# Minibinder design against an Opitutae plasmid stabilization protein

The target was a plasmid stabilization protein from Opitutae.

Target sequence: MGFEVILSAQAGRDLESIVRFLAQRNPAAAERLGNALIDDALSLADFPHRGGLLRERPGFRRIVHRPWFVILYRVDETRALVEIVRFWDARQDPAALAGLSLVQE

Starting binder: MSYEEELENAIKALKEVEKNIDKIKSKEEKVNLLGMDLNILGFLLQEGERKSKLSKREKELIKEGEKLYRRMDKVYIKEVKKLKQ

This is the structural model for those sequences.
């Protein structure tokens, strides 16, 4: 039983923007980082609940790809879908971490 | 480009930012440049954690890179706080 992972249009643009921004300094590392972010997002097909639930956004979850990239997503159990909603470079937008507090389990 | 060369380049880039940071007038530009180089170096250091074999030179660069990362991350945090004031 597996979930399908889809990227929202905004998540696709986020990823492009992150990679393009870092490529100004180091194109090869930026490309590998972009691929690593995609791989992390795709891994949610097998482990859809590994990201913690957010307090401020009911039903949404996040994982952190070290060092400072956030993947925001939600799980539709009925359709067996994981929708990637956003990628954030938390260093470039520290306010992105605001409102991403986890629900204590 | 080899992992060793990438580490050397990322370390050199961040050290150059450290050397010239007072010449950057825009607080936003400082934060952006520091953030980019910290993200790149941090990613490369994390890649190193996954490698099964590291040369002696690569181990030396990782130690140097980790020290530089910690030092410059403190600078980055200070610059972010200035930007919010």
């Amino acid at each position: 039983m597996g979930f399908e992972v889809i990227l929202s249009a905004q998540a696709g643009r986020d990823l492009e923007s992150i990679v393009r921004f870092l490529a100004q300094r180091n194109p090869a590392a930026a490309e590998r980082l972009g691929n690593a972010l995609i791989d992390d997002a795709l891994s949610l097909a097998d482990f859809p609940h590994r990201g913690g639930l957010l307090r401020e956004r009911p039903g949404f979850r996040r994982i952190v790809h070290r060092p400072w990239f956030v993947i925001l997503y939600r799980v539709d159990e009925t359709r067996a879908l994981v929708e990637i909603v956003r990628f954030w470079d938390a260093r470039q937008d520290p306010a992105a971490l605001a409102g991403l507090s986890l629900v204590q389990e | 480009m080899s992992y060793e060369e990438e580490l050397e380049n990322a370390i050199k880039a961040l050290k150059e930012v450290e050397k010239n940071i007072d010449k950057i007038k825009s607080k936003e530009e400082k934060v952006n440049l520091l953030g980019m180089d910290l993200n790149i170096l941090g990613f490369l250091l994390q890649e190193g954690e996954r490698k099964s074999k590291l040369s002696k030179r690569e181990k030396e660069l990782i130690k140097e890179g980790e020290k530089l990362y910690r030092r410059m991350d403190k600078v980055y945090i200070k610059e972010v706080k200035k930007l919010k004031q």

Every structure and binding outcome described here was predicted by computation, not measured.

## Contacts around the target's arginines

The first candidate, L33I, changed a leucine in binder helix 2 that lay against target Arg25. Predicted affinity was essentially unchanged, and the starting design remained the incumbent. The isoleucine only grazed Arg25, suggesting that this packing mattered little.

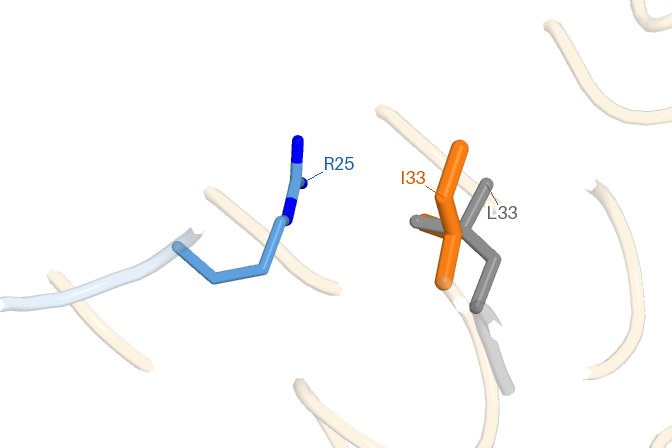
L33I beside target Arg25, with the old side chain gray, the new one orange and target residues blue. Only one of the repeated predictions is pictured each time, with dashes for its possible hydrogen bonds; the text follows the consensus of the predictions, so the two can differ.

F43A, Y69H and D73R came next. Binder Phe43, in helix 2, had rested on target Arg32 and Leu33, while in helix 3 Tyr69 hydrogen-bonded to target Arg91 and Asp73 formed a salt bridge with it. The calculation strongly disfavored the candidate and found no reliable binding mode. Lost aromatic packing and a positive charge facing Arg91 were both plausible causes.

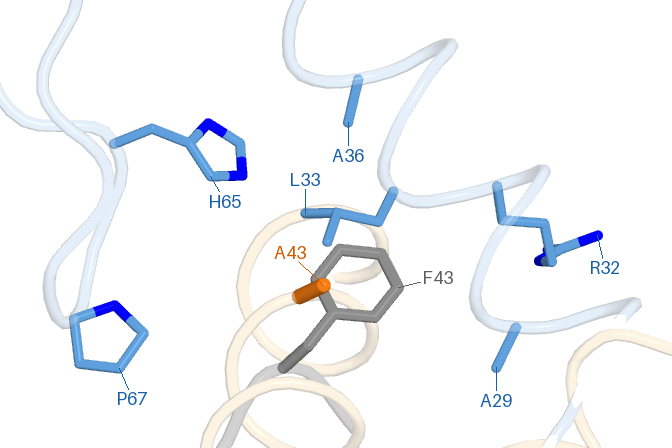
F43A near target Arg32, Leu33 and Ala36.

E6A, L44I and Y69R altered the binder's helix 1 salt bridge to target Arg32, a marginal helix 2 contact with that arginine, and the hydrogen bond to target Arg91, respectively. Predicted affinity fell. Binder Ala6 merely packed against Arg32, Ile44 brushed target Ala29, and Arg69 found no lasting partner. The missing polar bonds may have been responsible.

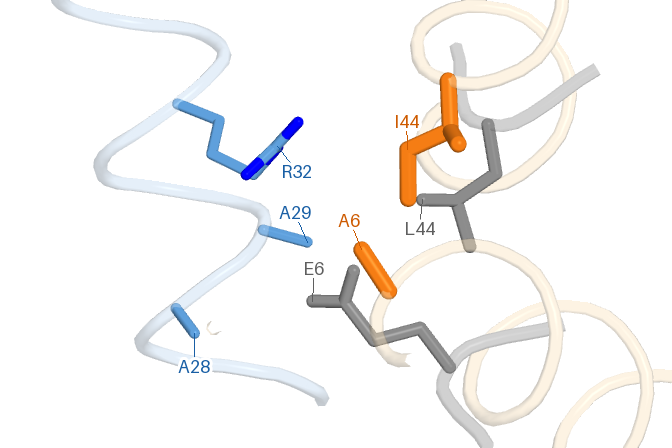
E6A and L44I near target Ala28, Ala29 and Arg32.

The next candidate combined N39I, I40E, Q46E and D73W. In binder helix 2, Asn39 had hydrogen-bonded to target Asp89 and Arg91, Ile40 had packed against target Arg25 and Asn26, and Gln46 against target Arg66; Asp73 had paired with Arg91. These changes were predicted to destabilize the complex severely. The binder could not be placed with confidence, and no single cause stood out.

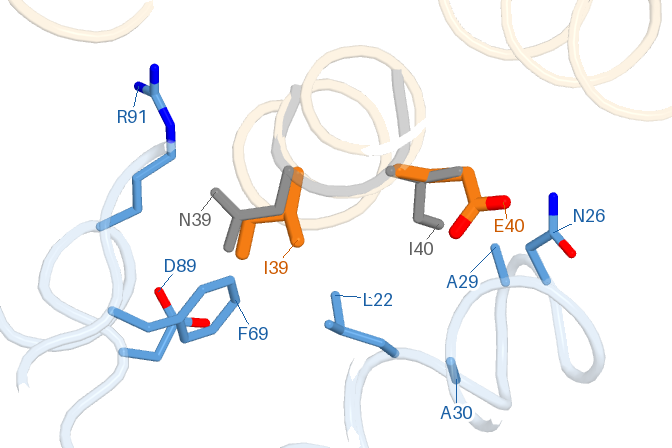
N39I and I40E laid onto the incumbent's pose, near target Leu22, Asn26, Asp89 and Arg91.

N39W alone replaced the asparagine that bonded to target Asp89 and Arg91 and lay against target Phe69. Predicted affinity dropped sharply, with no dependable pose. The site probably lacked room for an indole ring.

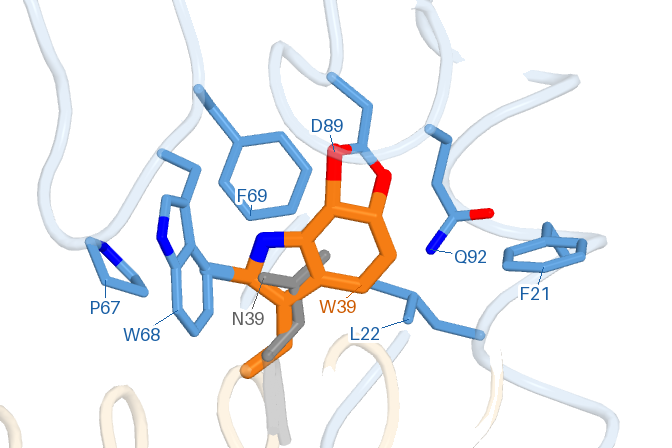
N39W among target Phe21, Leu22, Trp68, Phe69 and Asp89.

L33H, E47H and D73E changed the binder's packing on target Arg25 and its salt bridges to target Arg32 and Arg91, respectively. The candidate was heavily disfavored, and its placement was uncertain. Histidine at binder position 47, in helix 2, would lack the negative charge that suited Arg32, though its effect was not isolated.

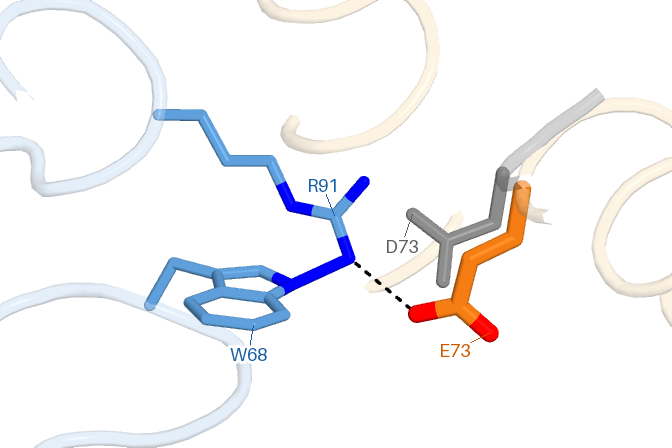
D73E near target Trp68 and Arg91.

N32D, F43P, L44I and Q46Y all lay in binder helix 2. Asn32 had touched target Phe21 and hydrogen-bonded to Gln92 through the backbone, Phe43 and, faintly, Leu44 had met target Arg32, and Gln46 had met target Arg66. Predicted affinity fell steeply, and no credible complex emerged. A mid-helix proline, which cannot donate a backbone hydrogen bond, was one likely contributor.

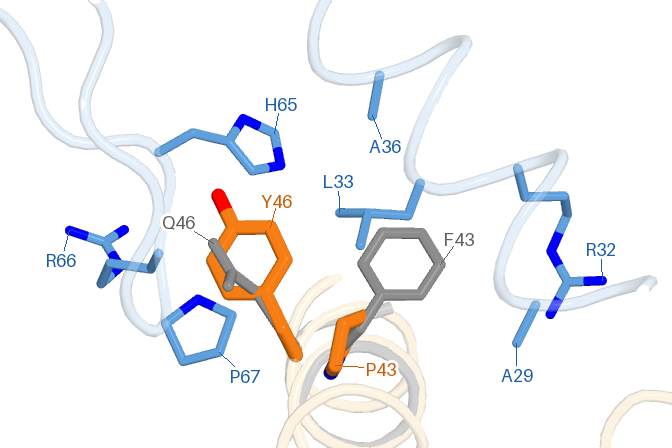
F43P and Q46Y laid onto the incumbent's pose, near target Arg32, Leu33 and Arg66.

A13G removed a methyl group in binder helix 1 that just reached target Arg25. The calculation disfavored it. Although the glycine gained a backbone hydrogen bond with Arg25, its poor helix-forming tendency may have cost more.

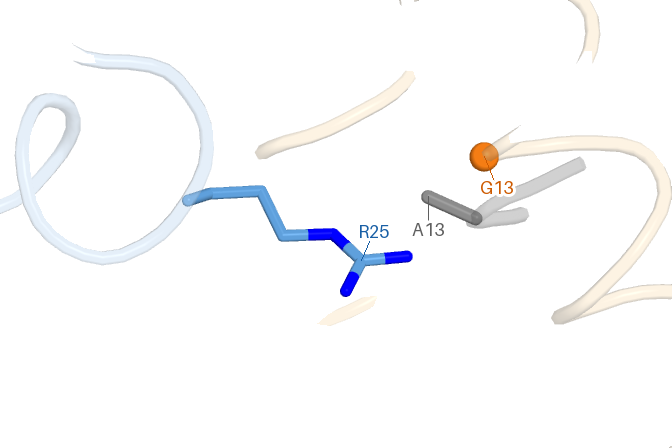
A13G beside target Arg25.

E47R, D73E and Y76Q altered the binder's salt bridges to target Arg32 and Arg91, along with a helix 3 tyrosine that packed on Arg91 and bonded to its backbone. The predicted destabilization was large, leaving no trustworthy pose. Repulsion between binder Arg47 and target Arg32 could have contributed, as could the lost ring.

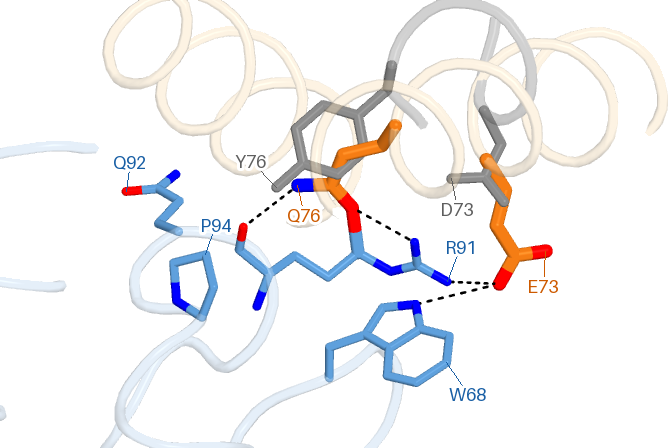
Y76Q and D73E near target Trp68, Arg91, Gln92 and Pro94.

## Binder helix 2 across target Phe21, Arg25 and Asp89

G35R added a side chain where a helix 2 glycine had scarcely contacted target Arg91 and Gln92. Predicted affinity rose sharply, and this candidate became the incumbent. Binder Arg35 packed against target Phe21, Arg91 and Gln92 and formed a salt bridge with Asp89. It apparently filled an empty space while delivering a complementary charge.

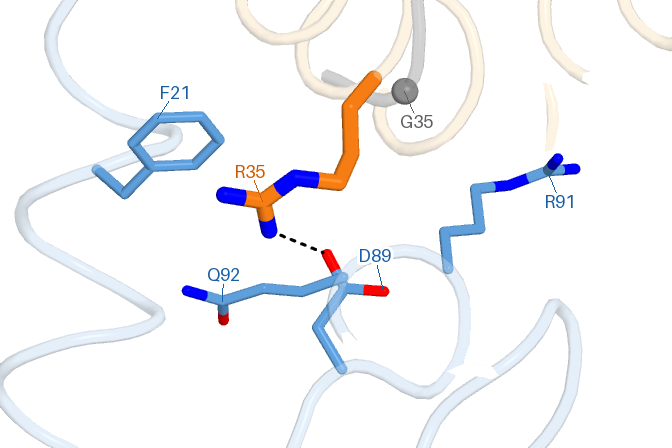
G35R among target Phe21, Asp89, Arg91 and Gln92.

V17E, R35F and F43V replaced a helix 1 valine that skimmed target Arg25, the newly added arginine, and the ring lying on target Arg32 and Leu33. The calculation strongly disfavored the set. Binder Phe35 kept the arginine's neighbors but not its salt bridge, Val43 held only target Leu33, and Glu17 stayed peripheral. This suggested, without isolating the cause, that bulk at position 35 was insufficient.

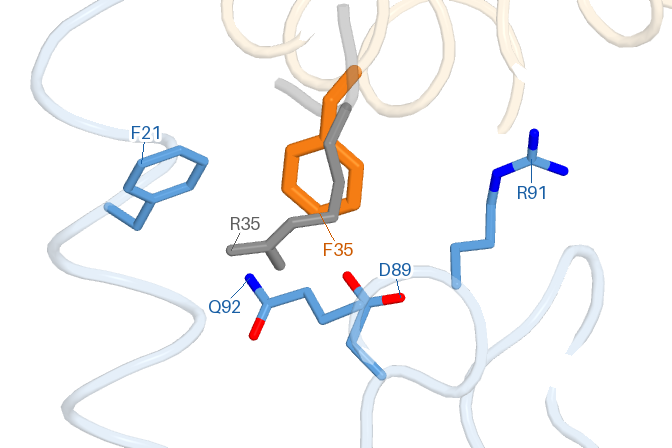
R35F among target Phe21, Asp89, Arg91 and Gln92.

D37N, Q46I, Y76W and K84A followed. Binder Asp37, in helix 2, had formed a salt bridge with target Arg25, Gln46 had touched target Arg66, and Tyr76 target Arg91; Lys84, in helix 3, had no regular contact. Together the changes were predicted to stabilize the complex, and all four entered the incumbent. Binder Asn37 hydrogen-bonded to Arg25, Ile46 stayed on Arg66, and Ala84 remained uninvolved. Trp76 spread across target Trp68, Arg91 and Pro94, so broader packing may have helped.

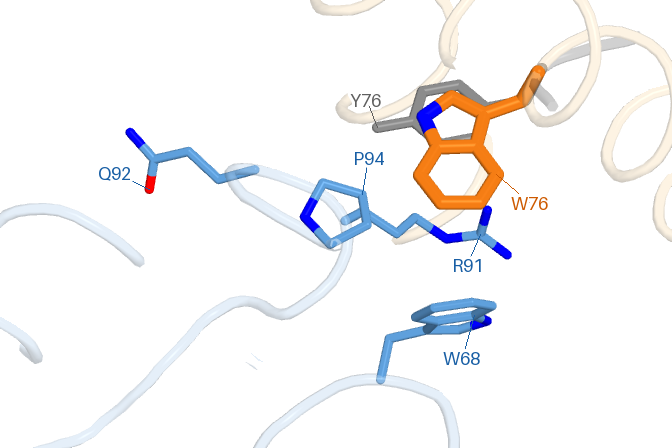
Y76W near target Trp68, Arg91, Gln92 and Pro94.

N37D reverted only the binder asparagine that bonded to target Arg25. Predicted affinity fell. The salt bridge returned, as did packing by binder Leu33 and Met36, but binder Glu6, Ala13 and Ile40 lost contacts with target Asn26, Arg25 and Leu22, respectively. The neutral amide seemed to allow a better overall fit.

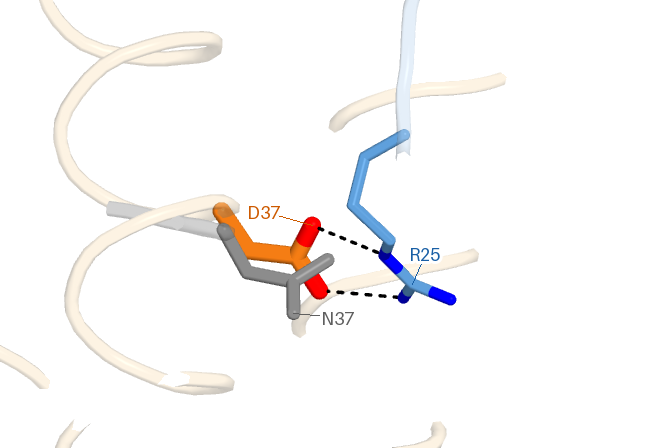
N37D beside target Arg25.

## Binder helix 1 and target Arg32

E6Q neutralized the binder glutamate that paired with target Arg32 and hydrogen-bonded to target Asn26. It was predicted to destabilize the complex greatly. The glutamine kept only a hydrogen bond to Arg32. Because the two side chains are similar in size, charge was probably what mattered.

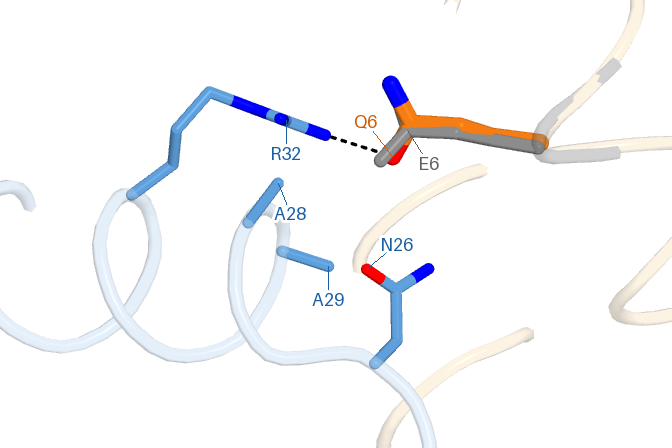
E6Q near target Asn26 and Arg32.

E6M, N32L, I46V and E47Q replaced both binder glutamates paired with target Arg32, an asparagine now barely reaching target Phe21, and the isoleucine on target Arg66. Predicted affinity fell steeply, and the binding mode was unresolved. Leaving Arg32 without either acidic partner was a likely factor.

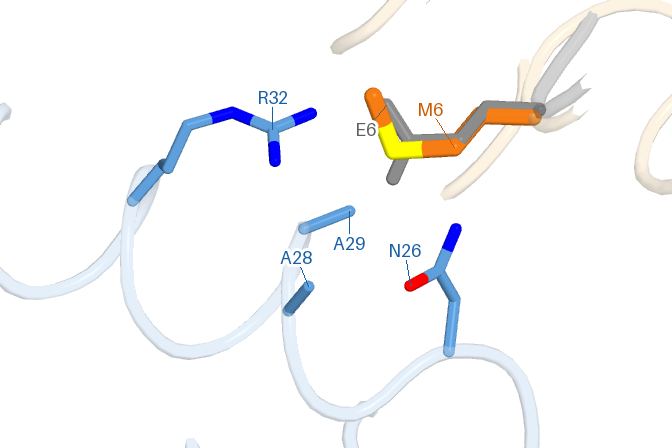
E6M laid onto the incumbent's pose, near target Asn26 and Arg32.

## The middle of binder helix 2

I21L, N39G and I77H came together. Binder Ile21 (helix 1) and Ile77 (helix 3) had no persistent target contacts, whereas Asn39 packed against target Leu22 and Phe69 and bonded to Asp89 and Arg91. The calculation favored this candidate, which became the incumbent. Binder Leu21 remained uninvolved, Gly39 lightly touched target Leu22 and Trp68, His77 grazed Arg91, and Leu38 shifted from Arg91 to Trp68. Relief of crowding beside binder Arg35 was possible, but the contacts did not clearly explain the gain.

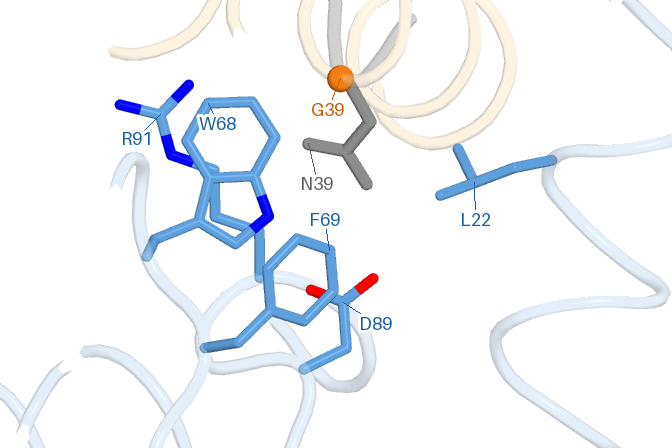
N39G near target Leu22, Trp68, Phe69, Asp89 and Arg91.

M36P, G39I and L83K changed the binder methionine on target Phe21, Gln24 and Arg25, the glycine near target Leu22, and a helix 3 leucine on target Pro94. The candidate was strongly disfavored. Binder Pro36 lost Gln24, Lys83 lost Pro94, and Asn37 no longer bonded to Arg25, although Ile39 packed against target Leu22 and Phe69. The proline or the added bulk may have disturbed how helix 2 sat.

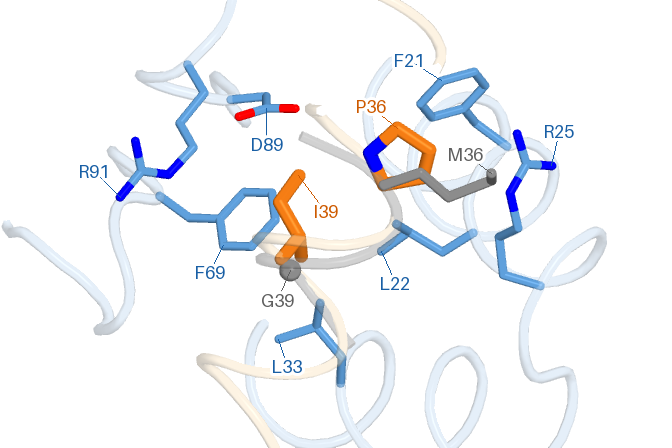
M36P and G39I near target Phe21, Leu22, Arg25 and Phe69.

E6L, R35P, E47Y and Y69I replaced the binder's two partners for target Arg32, its partner for target Asp89, and a tyrosine now only brushing target Pro67 and Trp68. Predicted affinity dropped greatly, with no convincing pose. The lost salt bridges and the helical proline could each have contributed.

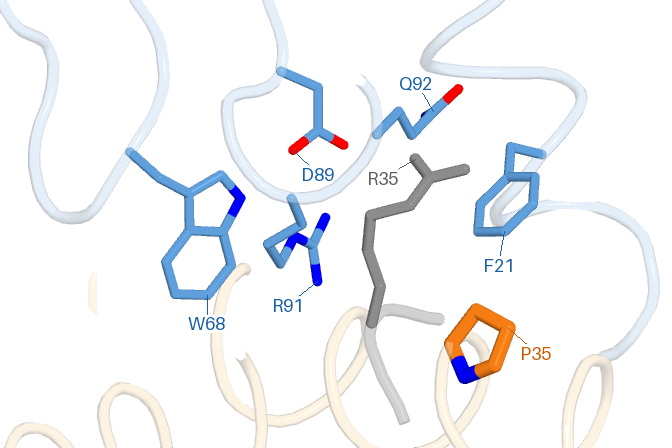
R35P near target Phe21, Asp89, Arg91 and Gln92.

R35Y, F43I, I46N and H77Q altered the binder arginine paired with target Asp89, the ring on target Ala29, Arg32 and Leu33, the isoleucine on target Arg66 and Pro67, and the histidine near target Arg91. They were predicted to destabilize the complex severely, and the binder's position was uncertain. Lost charge pairing and reduced nonpolar packing were plausible reasons.

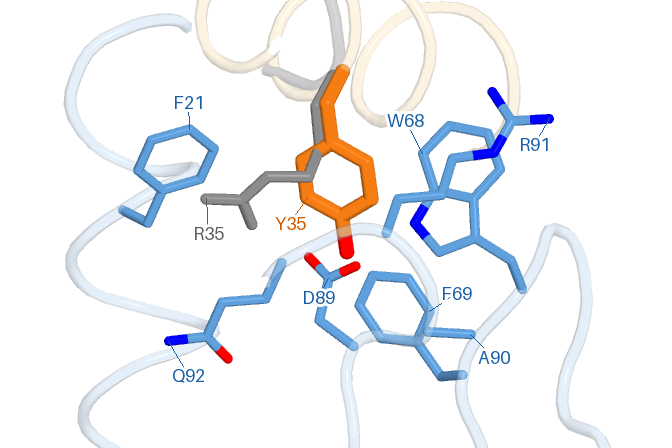
R35Y laid onto the incumbent's pose, near target Phe21, Asp89, Arg91 and Gln92.

## The interface as a whole

The best design carried I21L, G35R, D37N, N39G, Q46I, Y76W, I77H and K84A. Its interface was modelled with confidence, and its predicted affinity was far above that of the starting binder.

Final binder: MSYEEELENAIKALKEVEKNLDKIKSKEEKVNLLRMNLGILGFLLIEGERKSKLSKREKELIKEGEKLYRRMDKVWHKEVKKLAQ

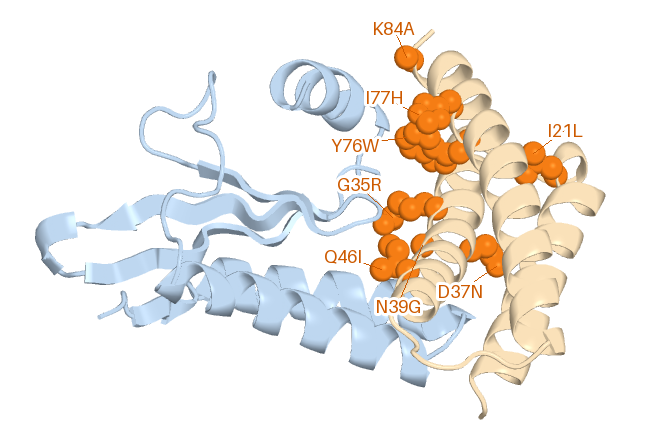
The final complex, with the target pale blue, the binder pale orange and side chains that differ from the start as orange spheres.

Single changes gave the clearest guidance. The predictions favored arginine at binder position 35 to reach target Asp89, glutamate at 6 for target Arg32, neutral asparagine at 37 beside target Arg25, and alanine over glycine at 13.

With less direct support, they favored acids at binder positions 47 and 73, facing target Arg32 and Arg91, and little bulk at 39. Nonpolar side chains carried most of the remaining interface: Met36 and Ile40 around target Phe21, Leu22 and Arg25, Phe43 on target Arg32 and Leu33, Ile46 on target Arg66 and Pro67, Trp76 on target Arg91, and Leu83 on target Pro94.

The predictions argued against tryptophan at binder position 39 and against neutralizing Glu6. Prolines in helix 2, loss of the Phe43 ring, and arginine in place of Glu47 or Asp73 also appeared only in strongly disfavored candidates, though always alongside other changes.